A phenylalanine at the end of a helix stood at the centre of the site studied on NusB, a transcription antitermination protein from Alphaproteobacteria. The binder was a nanobody. Every structure and every verdict on binding below was computed, not measured.

Target sequence: MSNTTKSAQAMRSARIAGVQSLYEIEISNSSSDTIMVDFLHKRWSSFNEDMGEPFQPNKTKFVCLLRGVHKEKGYLDEIISAAINKDRKFELLDVLLKSILRAATFELLREPNVPLAVIINEYVEITHTFYFDNEAGFVNGVLDAAGKTLRAQ

Starting nanobody: DVQLVESGGGLVQAGGSLRLSCAASGFTLSSYNTYWGRQAPGKGREWVSGINLIGNFIAYASSVKGRFTISRDNAKNTLYLQMNNLKPEDTALYYCARGYRAGGYPYEYWGQGTQVTVSS

Structure prediction before any mutation:
Amino acid sequence: MSNTTKSAQAMRSARIAGVQSLYEIEISNSSSDTIMVDFLHKRWSSFNEDMGEPFQPNKTKFVCLLRGVHKEKGYLDEIISAAINKDRKFELLDVLLKSILRAATFELLREPNVPLAVIINEYVEITHTFYFDNEAGFVNGVLDAAGKTLRAQ
Amino acid sequence: DVQLVESGGGLVQAGGSLRLSCAASGFTLSSYNTYWGRQAPGKGREWVSGINLIGNFIAYASSVKGRFTISRDNAKNTLYLQMNNLKPEDTALYYCARGYRAGGYPYEYWGQGTQVTVSS
């Protein structure tokens, strides 16, 4: 097994940056492309130090998340809504929480080479960087349910 | 010792404003992600807003976006929540909190909270 710790940490950084940018897209009047270009030009070089992450974001992964979620947002929201327990409704979730779930569900849907357990663990850990109540447990439950549906094969 | 002390709560009419303060001691606010949360009577704790350690990413719960503003004064080691256009549903005990330094959890520290009561 090759040692891919540096690659994995660059992917983690890309996921954090992706979630932040997806949030910014939703709360602003700016397009996905504008937010993406702004990050790559103004913030990428220092992002890892700003967030205390070991490595700078993998650019390809970051772009893939933003463009992929933008392209399939409606379908991703349907999948997430179906995976949510009766206790909460997708429409009423915080925009940041929606952004985490959209990025994660996109990977479940379109990244079959990334193991289910890896995706769930990564986005639960990312939820902890933004929240510190039981939101990480909620994210875990939704992604487990969505993953069972999407990865049944 | 890590300590967070909230203040600035009170009774206010709907439409009014309050500014909450959270004085931190025993650690440097700018070394951690920090948050405001609230708990209404008979309800679970609700995340309200967060700010990352360097202050360049800020997020809000959908219920308060556009009305509340989180900010931080590093020189005073104090976190703030400016609350405008207050509504009766904003009535709650408000807490500030410290998360784990970037890239992790598992440690949370909470203040005792400051009561905000919004009358209609």

With each chain numbered sequentially, that central residue was NusB Phe130, and nanobody Tyr35 and Phe57 both lay against it. Each mutant was made from, and compared with, the best design so far, called the parent.

## Mutant 1

The substitution p.Ile54Phe enlarged a CDR2 side chain that rested on NusB Asp50. The predicted affinity trailed the parent's. No reliable pose emerged, so the contacts could not explain why the ring fared poorly in this background.

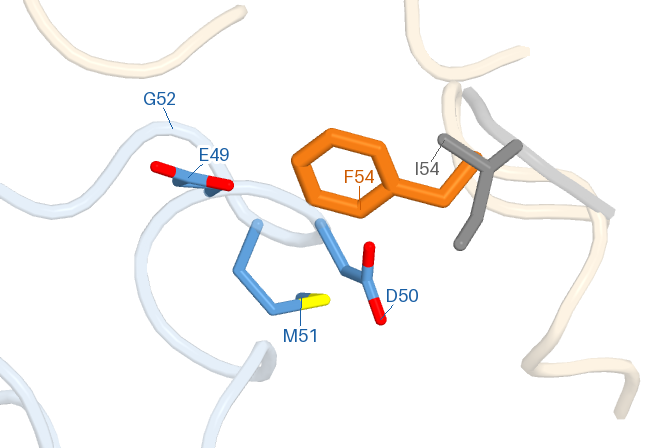
The p.Ile54Phe substitution on the parent's pose near NusB Asp50 and Met51, with the old side chain gray, the new orange and target residues blue. Throughout, dashed lines are the polar contacts of just the one model drawn; a bond that most other predictions lack is treated as absent in the text.

## Mutant 2

In CDR2, p.Phe57His replaced the ring lying against NusB Gln20, Tyr23 and Phe130. Modelled binding was impaired. The mutant's placement was uncertain, but a smaller, more polar ring probably suited these aromatic neighbours less well.

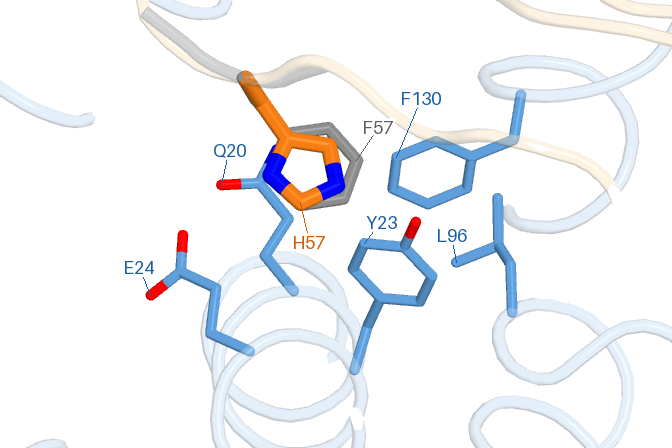
The p.Phe57His substitution on the parent's pose, beside NusB Gln20, Tyr23 and Phe130.

## Mutant 3

This mutant combined p.Tyr35Phe, p.Ala102Trp and p.Tyr105Leu. In CDR1, Tyr35 had hydrogen-bonded to the backbone of NusB Thr129 and leaned on Phe130 and Phe132. In CDR3, Ala102 had grazed target Gly52, and Tyr105 had met target Glu125 and His128. The net prediction was poorer binding. No dependable structure resulted; losing the Tyr35 hydroxyl was one plausible cause among several.

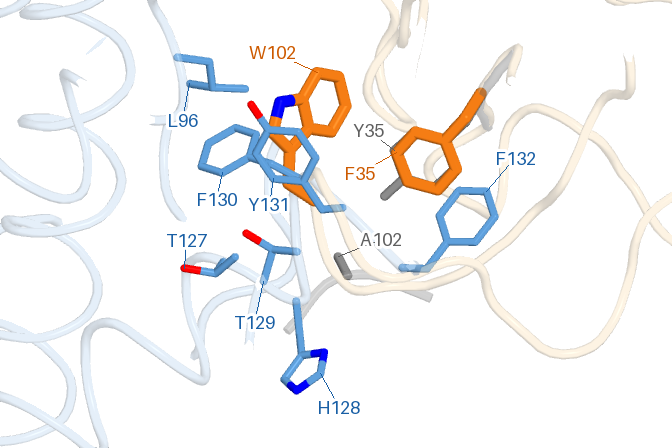
The p.Ala102Trp and p.Tyr35Phe substitutions on the parent's pose, with NusB Thr129, Phe130 and Phe132.

## Mutant 4

Here p.Ile54Asn and p.Phe57Asn altered the residues touching NusB Asp50 and the Tyr23–Phe130 patch, while p.Glu108Ile removed a negative charge near target Asp133. Together they weakened predicted binding. The pose was unresolved, but any relief of repulsion may have been outweighed by lost hydrophobic contact.

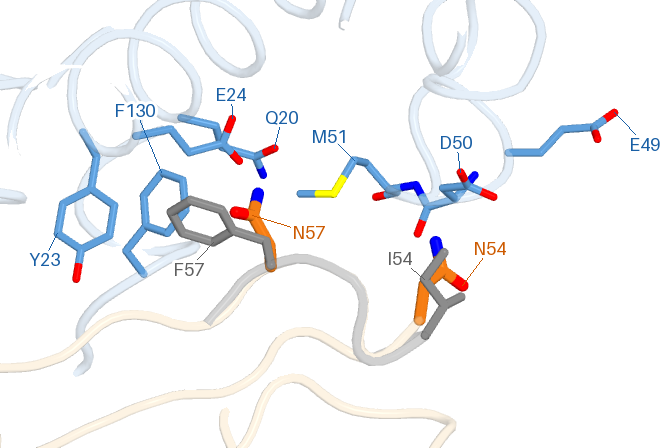
The p.Phe57Asn and p.Ile54Asn substitutions on the parent's pose, with NusB Tyr23, Asp50 and Phe130.

## Mutant 5

The substitutions were p.Ile54Thr, p.Ala97Gly and p.Gly103Leu. Ile54 had touched NusB Asp50 and Ala97 NusB Phe132, whereas Gly103 had no consistent partner. The computed affinity fell far behind the parent's. Without a trustworthy pose, lost packing could not be distinguished from a reshaped CDR3.

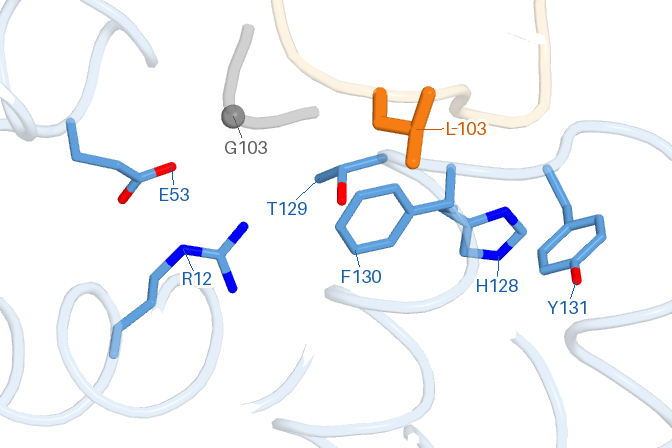
The p.Gly103Leu substitution on the parent's pose, with NusB His128, Thr129 and Phe130.

## Mutant 6

The substitution p.Ala59Val added bulk where CDR2 met NusB Tyr23. This variant was predicted to bind less well. It could not be placed with confidence, though a branched side chain may have crowded the tyrosine.

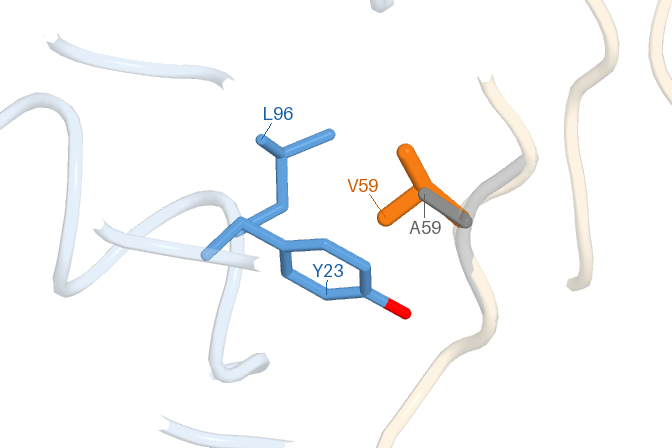
The p.Ala59Val substitution on the parent's pose, beside NusB Tyr23 and Leu96.

## Mutant 7

Next, p.Tyr35Phe and p.Tyr105Leu were joined by p.Gly103Asp, at a position lacking stable contact. The first removed the hydroxyl bonded to NusB Thr129, and the second the ring against target Glu125 and His128. On balance, poorer binding was predicted. The geometry was uncertain, and the substitutions shared with mutant 3 were suspects, although neither was isolated.

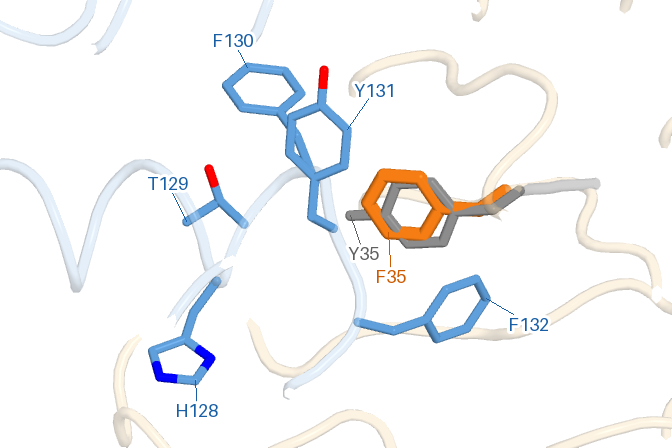
The p.Tyr35Phe substitution, with NusB Thr129, Phe130 and Phe132.

## Mutant 8

Within CDR2, p.Asn52Phe, p.Ile54Phe and p.Ile58Lys were made together. Asn52 had brushed NusB Met51, Ile54 had rested on NusB Asp50, and Ile58 had skimmed NusB Tyr23. The combination greatly strengthened predicted binding, and all three substitutions passed into the new parent.

Phe52 now lay against target Thr129 and Phe130. Phe54 settled among target Ile16, Ala17 and Phe47, its backbone hydrogen-bonding to Gln20. Lys58 stayed marginal, and binder Ala97 lost contact with target Phe132. Burial of the new rings on largely nonpolar surface probably helped, but no substitution could be credited alone. Since p.Ile54Phe by itself had been unfavourable, its effect apparently depended on its neighbours.

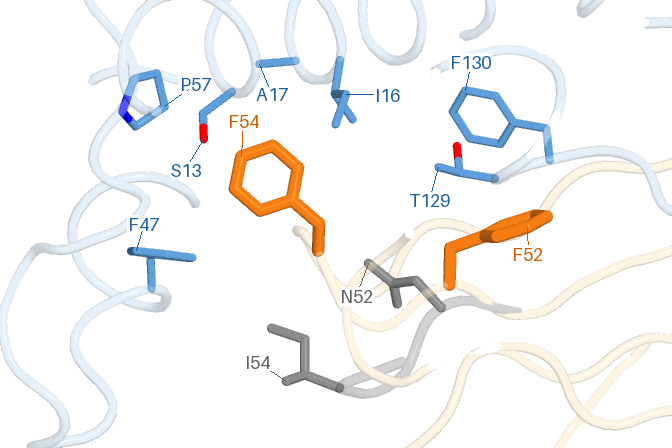
The p.Ile54Phe and p.Asn52Phe substitutions, with the old binder laid onto the new pose near NusB Ile16, Phe47 and Phe130.

## Mutant 9

The substitutions p.Phe52Gln, p.Phe54Tyr and p.Tyr105Trp changed the rings contacting, respectively, NusB Thr129 and Phe130, the Ile16–Phe47 patch, and His128. Expected affinity dropped far below the parent's. No convincing pose was found; polar groups at positions 52 and 54 may have been costly to bury.

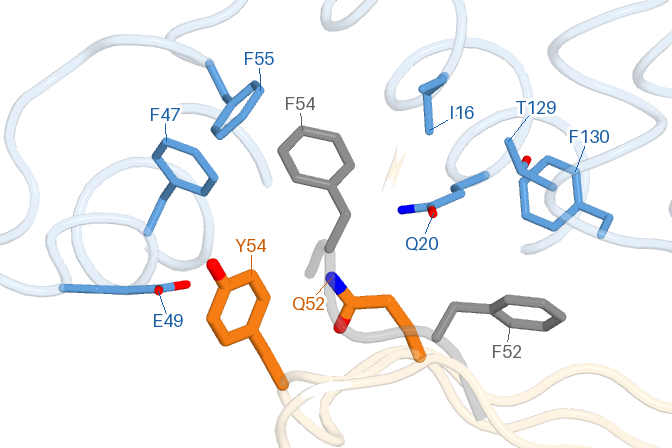
The p.Phe54Tyr and p.Phe52Gln substitutions on the parent's pose, with NusB Ile16, Phe47 and Phe130.

## Mutant 10

With p.Phe54Asp, a carboxylate replaced the ring nestled against NusB Ile16, Ala17 and Phe47. Modelled binding was severely impaired. Asp54 instead formed a salt bridge with target Arg43, while binder Leu53 and Phe57 gained contact with target Asp50 and Glu24, respectively. These gains apparently could not repay the lost hydrophobic burial and backbone hydrogen bond.

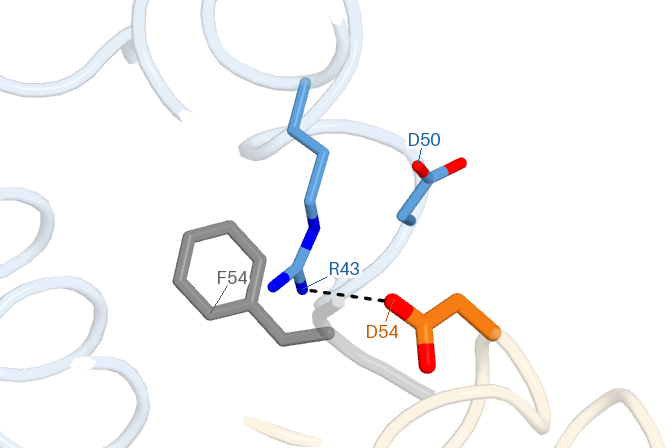
The p.Phe54Asp substitution, with the old binder laid onto the new pose near NusB Arg43 and Asp50.

## Mutant 11

This mutant carried p.Phe52Tyr, p.Phe57Glu and p.Ala59Met. Both phenylalanines had adjoined NusB Phe130, with Phe57 also reaching target Gln20 and Leu96 and sharing Tyr23 with binder Ala59. The overall prediction was much poorer binding. The new contacts were indeterminate, but a charge on this mostly nonpolar patch was a likely contributor.

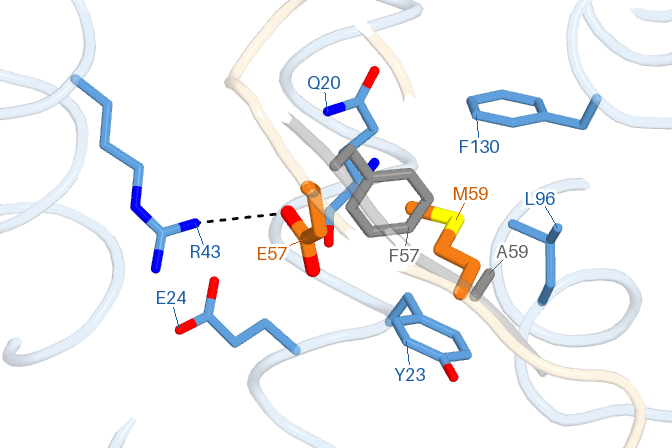
The p.Phe57Glu and p.Ala59Met substitutions, with NusB Tyr23, Leu96 and Phe130.

## Mutant 12

Here p.Tyr35Asp removed the ring beside NusB Thr129, Phe130 and Phe132, p.Ala59Leu enlarged the residue facing target Tyr23, and p.Gly103Asn altered one grazing Thr129. Together they sharply weakened computed binding. No pose was secure; lost aromatic contact and crowding at Tyr23 were both possible causes.

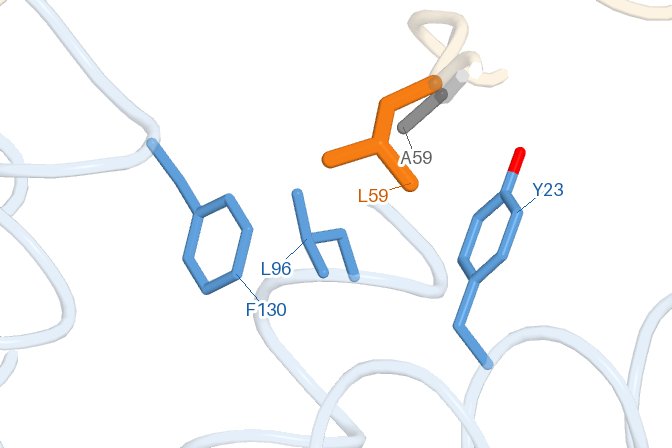
The p.Ala59Leu substitution on the parent's pose, beside NusB Tyr23, Leu96 and Phe130.

## Mutant 13

The substitution p.Phe52Thr accompanied p.Arg101Glu and p.Gly104Ser. Phe52 had covered NusB Thr129 and Phe130, whereas Arg101 had only brushed target Met51, and Gly104 target His128 and Thr129. Predicted affinity lagged far behind the parent's. The complex was poorly defined; ring loss seemed a reasonable explanation, though the CDR3 changes could also have mattered.

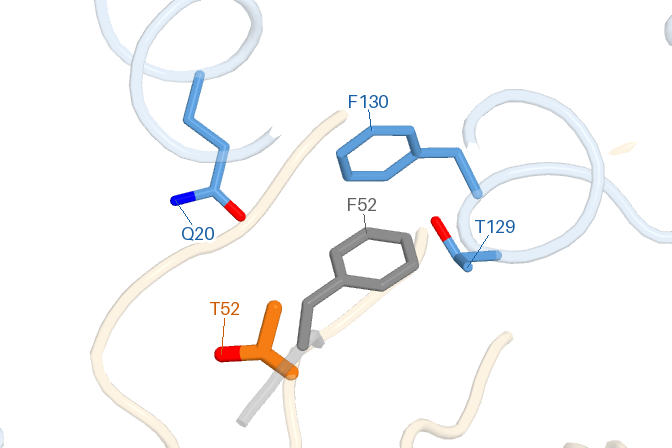
The p.Phe52Thr substitution on the parent's pose, with NusB Gln20, Thr129 and Phe130.

## Mutant 14

In this mutant, p.Asn33Arg changed a residue by then scarcely reaching NusB Thr129, while p.Tyr35Val and p.Phe57Arg removed rings flanking target Phe130. Binding was predicted to be heavily impaired. No firm pose emerged, but exchanging aromatic surface for charge and a short side chain probably suited Phe130 poorly.

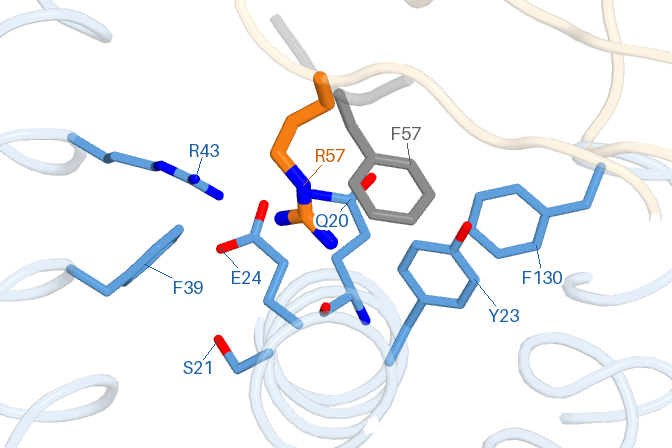
The p.Phe57Arg substitution on the parent's pose, with NusB Gln20, Tyr23, Glu24 and Phe130.

## Mutant 15

The substitution p.Tyr105Phe took the hydroxyl from the CDR3 ring resting on NusB His128. The computed result was poorer binding. Phe105 kept no consistent contact with the target, suggesting that the hydroxyl had helped hold the ring at this polar edge.

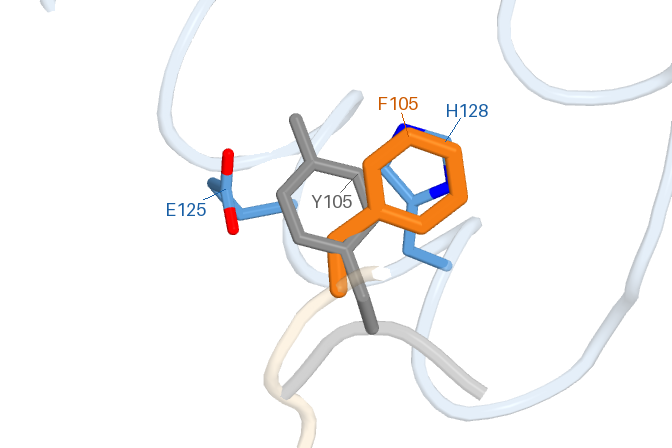
The p.Tyr105Phe substitution, with NusB Glu125 and His128.

## Mutant 16

Made alone, p.Tyr35Asp replaced the tyrosine that bonded to the NusB Thr129 backbone and lay against Phe130 and Phe132. It greatly weakened predicted binding. Although the pose was uncertain, aspartate was presumably too short for that bond and too polar for those rings.

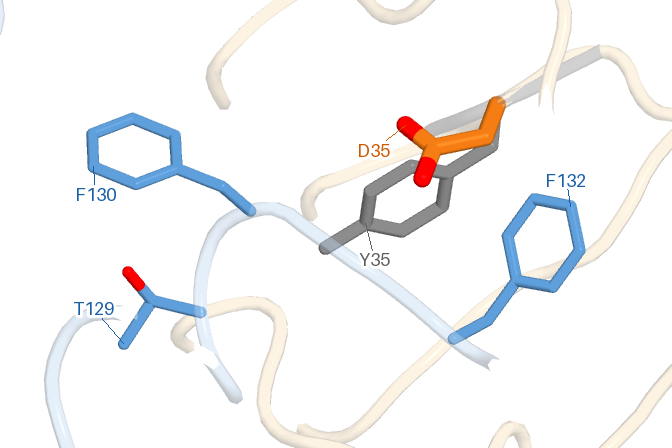
The p.Tyr35Asp substitution on the parent's pose, beside NusB Thr129, Phe130 and Phe132.

## Mutant 17

The substitution p.Gly55Phe put a ring on a CDR2 residue that had only grazed NusB Gln20. The predicted affinity far exceeded the parent's, and the substitution was kept.

Binder Phe55 nestled among target Phe39, Arg43, Trp44, Phe47, Met51 and Pro57. Binder Leu53 gained contact with target Met51, while Phe54 formed a backbone-to-backbone hydrogen bond with that methionine and touched target Glu53. The ring probably filled an aromatic hollow that glycine had left vacant, seating the adjacent loop more closely.

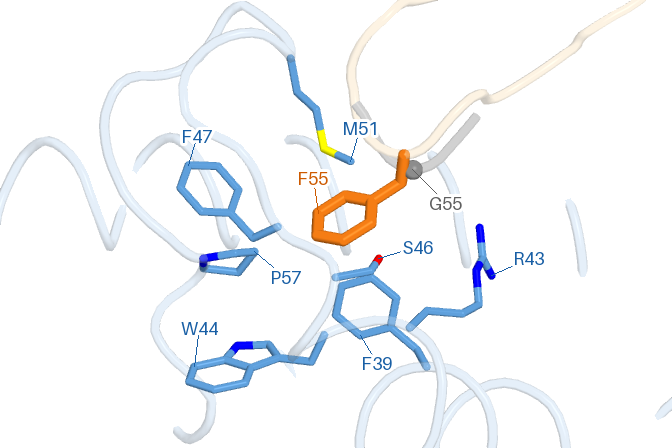
The p.Gly55Phe substitution, with NusB Phe39, Arg43, Trp44, Phe47, Met51 and Pro57.

## The resulting design

Mutant 17 was the best design overall. It carried p.Asn52Phe, p.Ile54Phe, p.Gly55Phe and p.Ile58Lys, had a confidently modelled interface, and was predicted to bind far better than the starting nanobody.

Final sequence: DVQLVESGGGLVQAGGSLRLSCAASGFTLSSYNTYWGRQAPGKGREWVSGIFLFFNFKAYASSVKGRFTISRDNAKNTLYLQMNNLKPEDTALYYCARGYRAGGYPYEYWGQGTQVTVSS

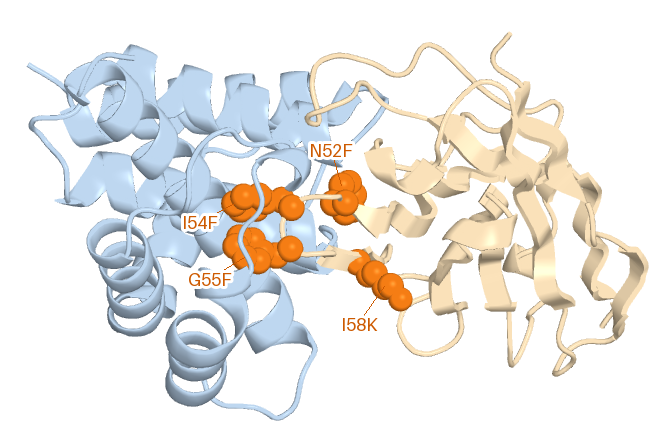
The whole final complex, with NusB pale blue, the nanobody pale orange and side chains differing from the start as orange spheres.

The predictions favoured an aromatic CDR2 spread over NusB's hydrophobic surface: Phe52 and Phe57 against target Phe130, Phe54 on the target's Ile16–Phe47 patch, and Phe55 beside target Phe39 and Trp44. Context mattered, since Phe54 had been unfavourable when introduced alone. Tyrosine was preferred at binder position 35, where it combined ring contact with a hydrogen bond to the target backbone, and at 105, while position 59 did best as a small alanine. Framework contacts, including Trp47 on target Leu96, Tyr131 and Phe132 and a salt bridge from Arg45 to target Asp133, completed the interface but were never varied.

The predictions disfavoured aspartate at 35 or 54, even with a salt bridge gained at 54, as well as histidine at 57, added bulk at 59 and loss of the hydroxyl at 105. Combined substitutions argued, less directly, against other polar or charged replacements for the rings around NusB Phe130.